Scientist: The target is the bacteriophage lambda Replication protein O N-terminal domain-containing protein from Pseudodesulfovibrio: MTRTKSKPRQSYKQANGAYDPKKCHTQFYHWLYNALIGRKLSGAEWAIIMYIIRNNIGYGGAPAIFRRDDVAKLTGYDPKTVSRAFSVFMKKNIIIPHESSKKAVQVNFNTVEWLD

The starting design is an 87-residue minibinder: DRLDREIERLLEEFRREARRLLDRAGGGLSRARRERLERRLERAYDEARAASREARSARSRAQYRLARRRIQALIIMLDFIVDDDDQ

This is the structural model for those sequences.
Amino acid sequence: MTRTKSKPRQSYKQANGAYDPKKCHTQFYHWLYNALIGRKLSGAEWAIIMYIIRNNIGYGGAPAIFRRDDVAKLTGYDPKTVSRAFSVFMKKNIIIPHESSKKAVQVNFNTVEWLD
Amino acid sequence: DRLDREIERLLEEFRREARRLLDRAGGGLSRARRERLERRLERAYDEARAASREARSARSRAQYRLARRRIQALIIMLDFIVDDDDQ
Repeated sequence: MTRTKSKPRQSYKQANGAYDPKKCHTQFYHWLYNALIGRKLSGAEWAIIMYIIRNNIGYGGAPAIFRRDDVAKLTGYDPKTVSRAFSVFMKKNIIIPHESSKKAVQVNFNTVEWLD
Repeated sequence: DRLDREIERLLEEFRREARRLLDRAGGGLSRARRERLERRLERAYDEARAASREARSARSRAQYRLARRRIQALIIMLDFIVDDDDQ
């Protein structure tokens, strides 16, 4: 069978990082890609913004709780490097406090507010 | 007015959270490390006060909202100041 029919149930256990498209994806809007690609982000900054995108946009706008040590473990970056990258995004208004939680953040969808 | 009270509430929250974090960290710190942490927290508070002045002098709702957001961001970043002190 050269083409598998649409499956109602999919497995996380596909080999070598194969994904369940319905359970293992985060929407990366074209406008967001375009706004980020030209800013010359560091490798750590890319890791941090992708983490926030996954935990905010990937959960339908949910508050993304940012715990430095958890993010450092997940990304492999040094904790102070993680803190610096996060601080840069907060200072530039690319990541902002979430309206529904005092300890969580979200992506700022209003790119006019982003600072250079 | 109502907007000024909102800003004062955020500055009070900043001070309360900074005190809480300092107290929880401080039991095992040397005097020199505690003083360094206090200086870093005071610099962050100076930034919060600068943002509060921007909010109070804002000429538009958008300017006010951006300045207020900066205070909220500084409150979130307080945990990182304490954690990065490498206690």

Where do they meet?

Colleague: Mostly along the binder's third helix, which covers a hydrophobic target patch of F66, F86, M90, I96 and P97, bordered by charged residues including R68, K103 and E113. All structures and binding effects here are computed, not measured.

Scientist: The first trial makes E13→R, I76→T and D83→N in the binder. E13 forms a salt bridge with target K102, I76 rests on target F86 and P97, and D83 has a backbone hydrogen bond with target R68. Does binding improve?

Colleague: No, predicted binding is far worse, with no reliable bound arrangement. Reversing a charge beside lysine and putting polar threonine on a hydrophobic patch could both hurt. The starting design remains the current lead.

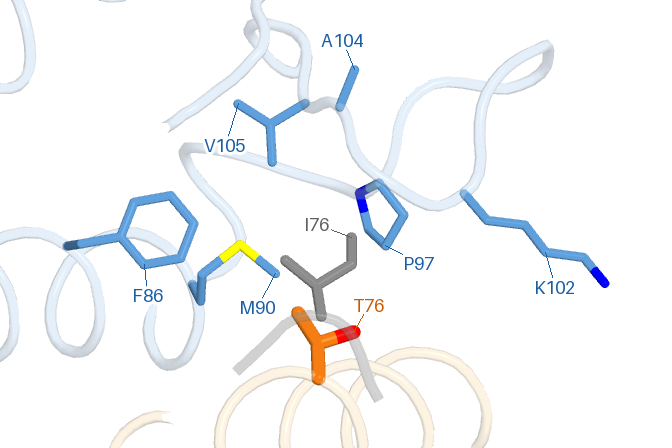
I76→T near target F86 and P97, with the old side chain gray, the new one orange and target residues blue. In every panel, a dashed line is a polar contact in that particular model; only those that persist from model to model count as bonds in the text.

Scientist: Take E17→Y, R69→L, A73→I and D79→E. E17 and D79 pair with target K103, R69 lies against target I96 and P97 while pairing with E113, and A73 grazes target M90 and P97. A stronger or weaker candidate?

Colleague: Weaker, by prediction. I73 settles against target M90 and P97, and L69 retains target I96, but the salt bridges from 17, 69 and 79 vanish. Added packing probably cannot repay that loss.

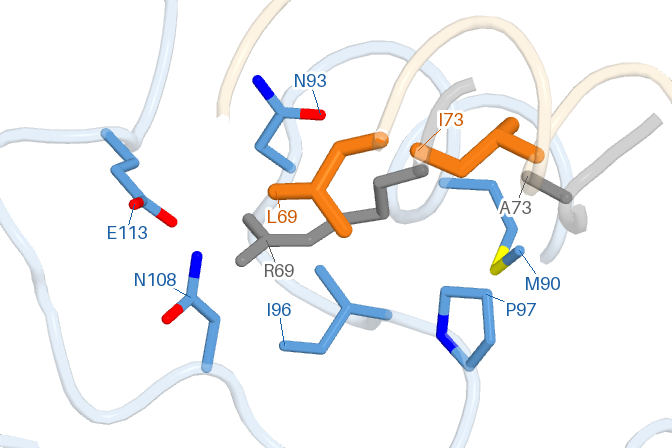
R69→L and A73→I near target M90, I96, P97 and E113.

Scientist: Suppose D83→E comes alone, at that backbone hydrogen bond with target R68. What happens?

Colleague: Binding is expected to improve, making this the current lead. E83 keeps the hydrogen bond and adds a salt bridge to target R68, plausibly because glutamate reaches one carbon farther.

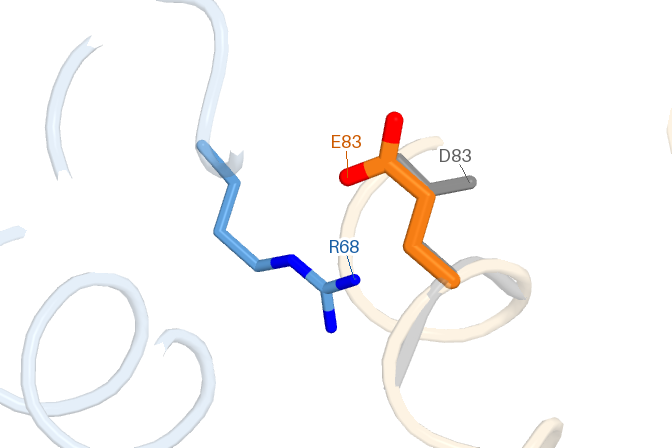
D83→E beside target R68.

Scientist: What are I75→L, M77→Y, F80→M and E83→K likely to do? I75 has no stable contact, M77 touches target S87 and M90, F80 nestles among target F66, R68, S83 and F86, and E83 pairs with target R68.

Colleague: Greatly diminish predicted binding, leaving no convincing complex. Lysine may repel target R68, and methionine gives up an aromatic ring, though their effects are not separated.

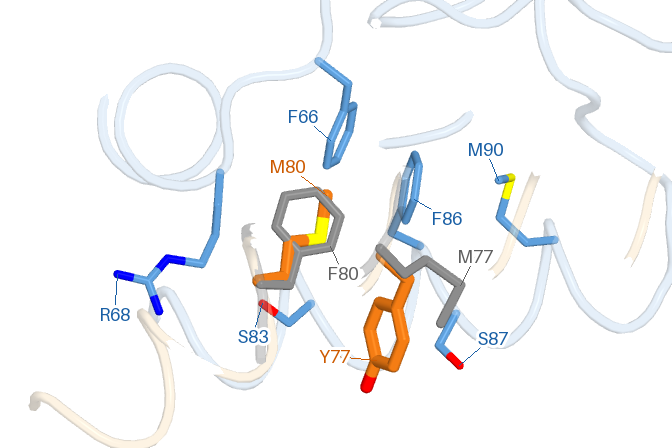
F80→M and M77→Y near target F66, R68, F86 and M90.

Scientist: Would binding be better or worse after A73→W, D79→E and E83→W? In the current lead, A73 touches target M90, while the acids pair with target K103 and R68.

Colleague: Much worse, as modelled. W73 spreads over the hydrophobic patch, E79 switches to target R67, and W83 touches target R68 without a salt bridge. Binder I76 loses target F86, so the bulk may displace the helix.

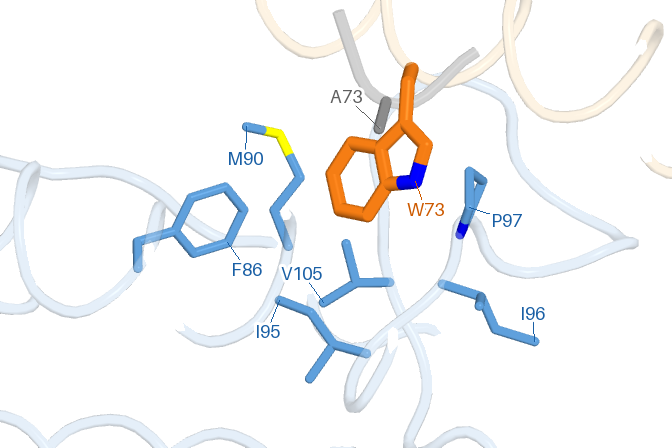
A73→W among target F86, M90, I96 and P97.

Scientist: Do G26→V, R53→S, R70→Y and M77→R help? G26 and R53, on the first and second helices, lack steady contacts. R70 lies against the similarly charged target K91, and M77 against target S87 and M90.

Colleague: No, computed binding falls sharply, and the binder's placement is uncertain. Arginine at 77 may suit the hydrophobic patch poorly, but the other swaps could contribute.

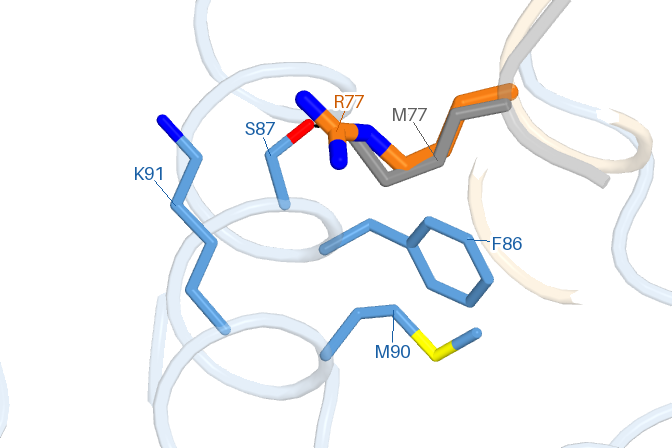
M77→R near target F86, S87, M90 and K91.

Scientist: Binder L66 touches target E113. Does L66→Y make a stronger or weaker candidate?

Colleague: Weaker, the prediction suggests. Y66 hydrogen-bonds to the backbone of target K91 and meets target N93 and L115. However, binder M77 loses target M90, and binder D84 loses hydrogen bonds to target K80 and S83. The local gain seems to cost contacts farther along the helix.

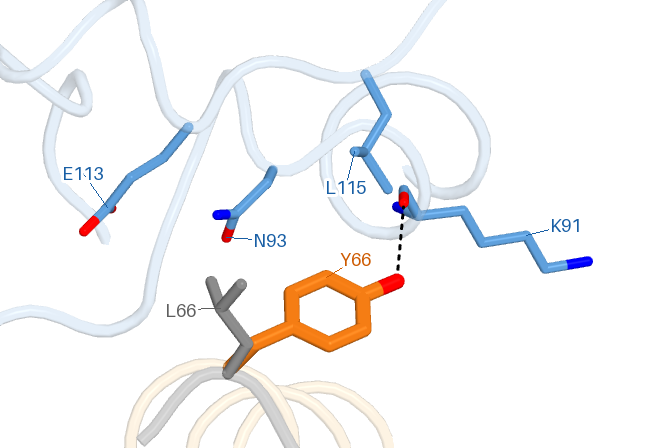
L66→Y near target K91, N93, E113 and L115.

Scientist: Suppose R24→E, I71→L, E83→D and D85→E come together. Only E83 has a steady partner, target R68. What happens?

Colleague: Binding is predicted to weaken greatly. D83 still pairs with target R68, although binder D84 loses its hydrogen bond to target S83. This fits the earlier preference for glutamate at 83, but the contacts don't explain so large a drop.

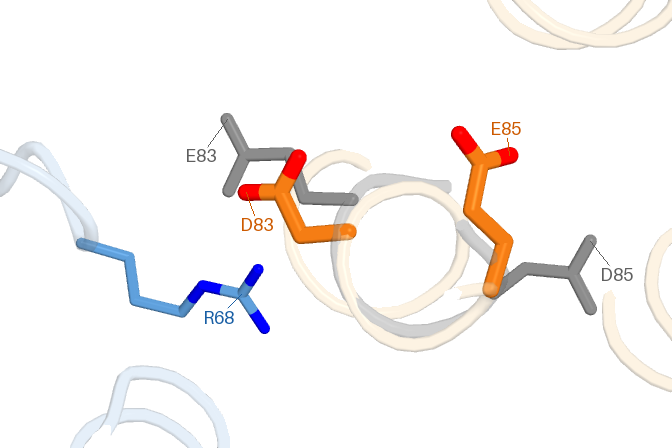
E83→D and D85→E, with target R68.

Scientist: What are I75→V, I76→V, D79→R and E83→G likely to do? I75 has no steady partner, I76 covers target F86, M90 and P97, and the acids engage target K103 and R68.

Colleague: Severely diminish modelled binding, with no dependable docking. Removing acids that face positive charges, and making one an arginine, is a plausible cause. E83 stays.

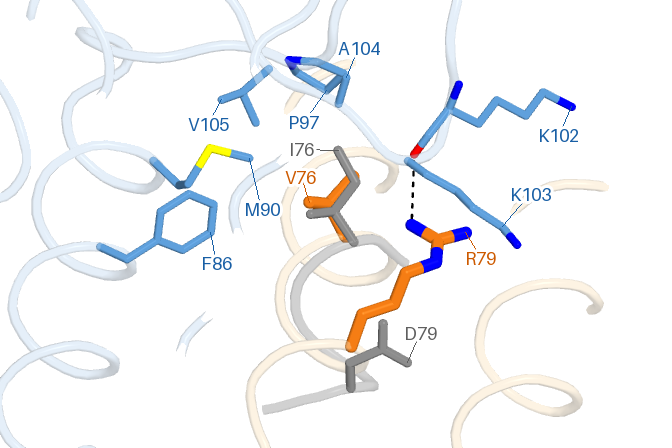
I76→V and D79→R near target F86, P97 and K103.

Scientist: Better or worse after L66→Y, R70→L and F80→W? L66 touches target E113, R70 target K91, and F80 target F66, R68, S83 and F86.

Colleague: Better, by prediction, and this becomes the current lead. W80 puts a larger ring against the same neighbors, Y66 again engages target K91, N93 and L115, and L70 only brushes K91. That lysine now pairs with binder E47, perhaps helped by losing the nearby positive charge. Since L66→Y alone hurts, one or both companion swaps probably matter.

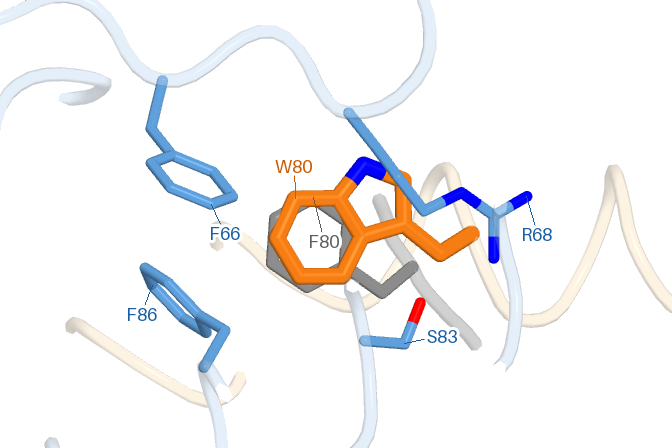
F80→W among target F66, R68, S83 and F86.

Scientist: Do Y66→L, I71→L, W80→F and E83→D improve binding? Y66 and W80 hold the contacts just described, I71 has no stable one, and E83 pairs with target R68.

Colleague: No, predicted binding is far worse. L66 barely reaches target N93, while F80 and D83 keep their main partners. Smaller side chains may fit less snugly, but no swap is isolated.

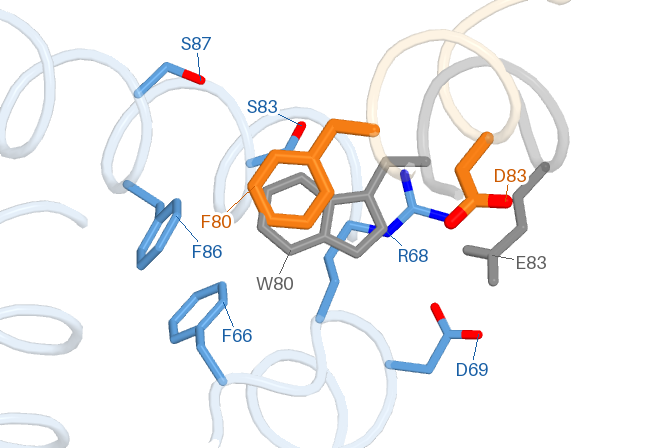
W80→F and E83→D near target F66, R68 and F86.

Scientist: Binder R69 lies on target I96 and P97 and pairs with target E113. Is R69→Y alone stronger or weaker?

Colleague: Much weaker as computed, with no trustworthy bound position. Tyrosine cannot make that salt bridge, which may matter in this particular sequence.

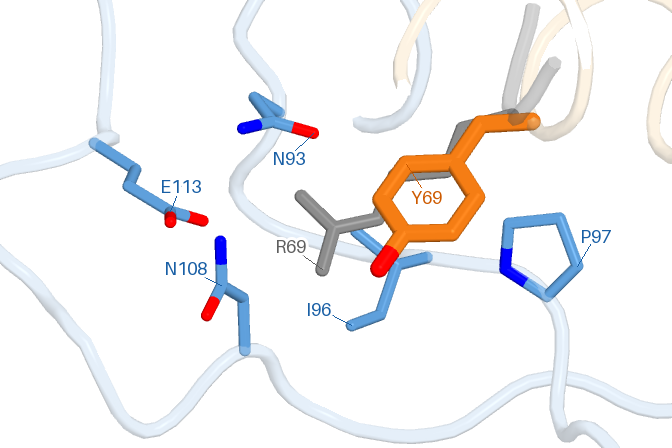
R69→Y near target I96, P97 and E113.

Scientist: Suppose R69→Y comes with A73→G and D85→E. R69 has those same partners, A73 touches target M90, and D85 has no lasting contact. What happens?

Colleague: Binding is expected to weaken greatly. Y69 lies on target I96 and P97, and G73 skims target F86 and M90. The salt bridges from binder 69 and E47 are gone, which may contribute.

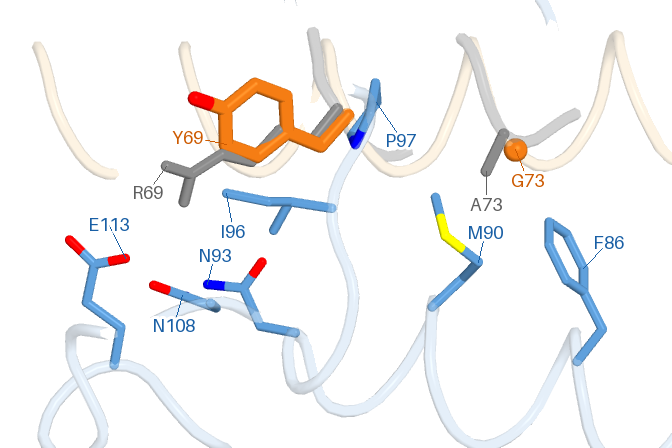
R69→Y and A73→G near target M90, I96 and P97.

Scientist: What are E47→D, R56→G, Y66→L and W80→F likely to do? E47 pairs with target K91, R56 has no steady partner, Y66 meets target K91, N93 and L115, and W80 sits by target F66 and F86.

Colleague: Diminish predicted binding substantially. D47 loses the salt bridge, L66 keeps only target N93, and F80 retains its neighbors. Removing Y66 and W80 together again accompanies a large loss, suggesting that at least one is valuable.

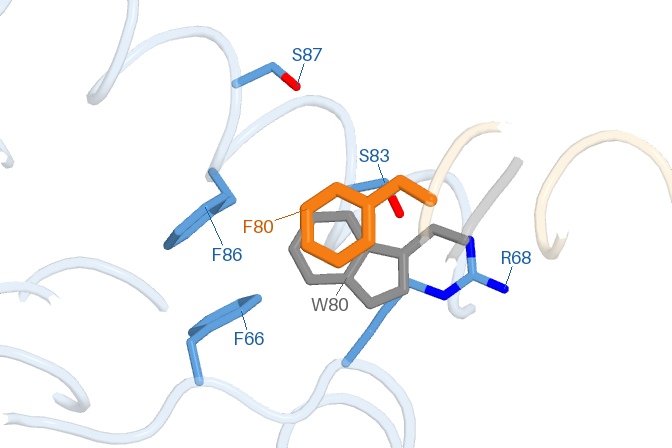
W80→F among target F66, R68, S83 and F86.

Scientist: Better or worse after Q63→E, R69→Y, A73→G and D86→Q? Q63 and D86 lack stable contacts, R69 meets target I96, P97 and E113, and A73 target M90.

Colleague: Better, as modelled, so this is now the current lead. Y69 rests on target I96 and P97, G73 skims target F86 and M90, and E63 and Q86 find no steady partner. Target K91 gains packing from binder Y66 but loses binder E47. The earlier trial with Y69 and G73 differs only at 63, 85 and 86, so those positions apparently matter, though the contacts don't show why.

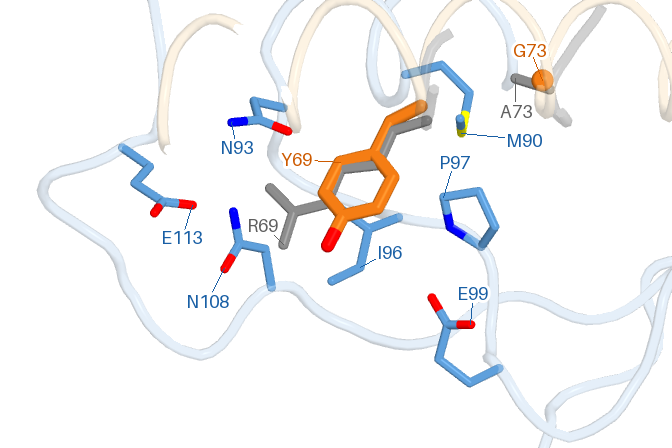
R69→Y and A73→G near target M90, I96, P97 and E113.

Scientist: Do E13→Q, I76→V and D84→E help? E13 grazes target K102, I76 touches target F86, and D84 pairs with target R68 while leaning on target K80.

Colleague: No, computed binding drops steeply. Q13 still grazes target K102, V76 trades target F86 for M90 and K103, and E84 hydrogen-bonds to target S83 but loses the salt bridge. Side-chain length probably matters at 76, 84 or both.

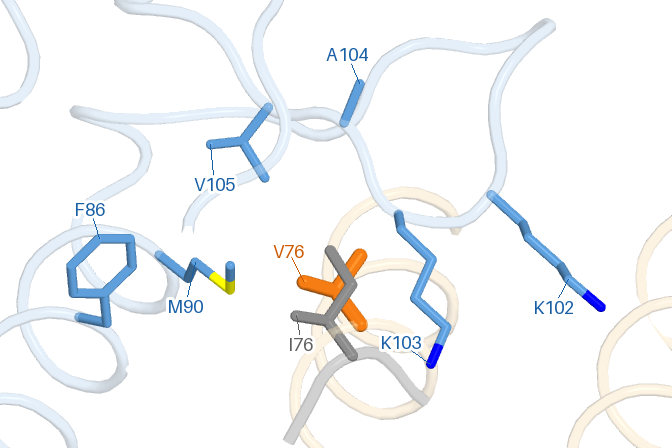
I76→V near target F86, M90 and K103.

Scientist: Would E13→V, R65→Q and Y69→K make a stronger or weaker candidate? E13 brushes target K102, R65 pairs with target E113, and Y69 covers target I96 and P97.

Colleague: Weaker, by prediction. K69 keeps those neighbors, but V13 and Q65 have no lasting contact. Losing the salt bridge to target E113 is a plausible contributor.

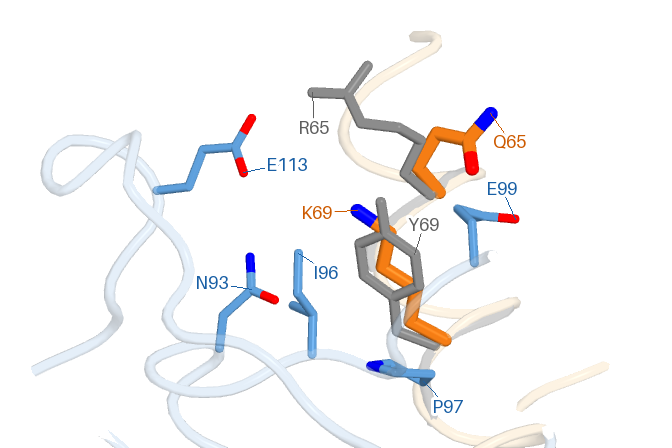
Y69→K and R65→Q near target I96, P97 and E113.

Scientist: Which design is best overall?

Colleague: The current lead, carrying Q63→E, L66→Y, R69→Y, R70→L, A73→G, F80→W, D83→E and D86→Q. It has a confidently modelled interface and is predicted to bind far better than the start: DRLDREIERLLEEFRREARRLLDRAGGGLSRARRERLERRLERAYDEARAASREARSARSRAEYRYARYLIQGLIIMLDWIVEDDQQ

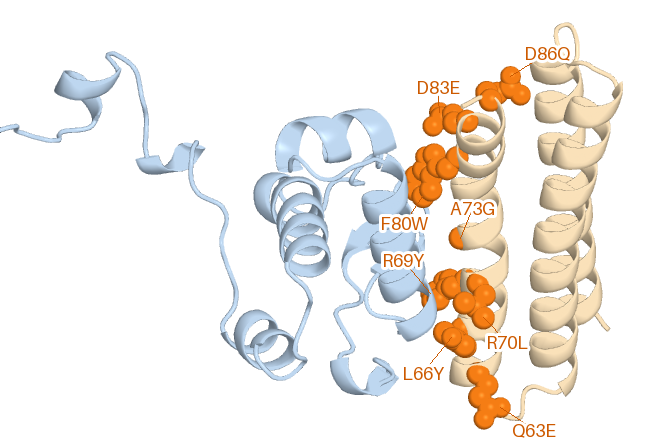
The final complex, with the target pale blue, the binder pale orange and side chains that differ from the start as orange spheres.

Scientist: So what does this target want from a binder?

Colleague: The predictions favor a helix with a hydrophobic center and complementary charges around it. Binder I76, M77 and aromatic W80 gather around target F86. Acids face the target's positive residues, D79 toward K103, and E83 and D84 toward R68, while binder R65 pairs with target E113. Glutamate over aspartate at 83 is the only gain isolated by a single swap.

Tyrosines at 66 and 69, against target K91 and the I96 and P97 pair, are favored only in combination, within a design that also has uncharged L70 and tiny G73. Each hurts when introduced alone. The predictions also argue against bulk at 73, smaller or polar residues at 76, and positive charge at 77, 79 or 83, though that evidence comes from grouped swaps. Extra contact at one position is best judged by what it costs along the rest of the helix.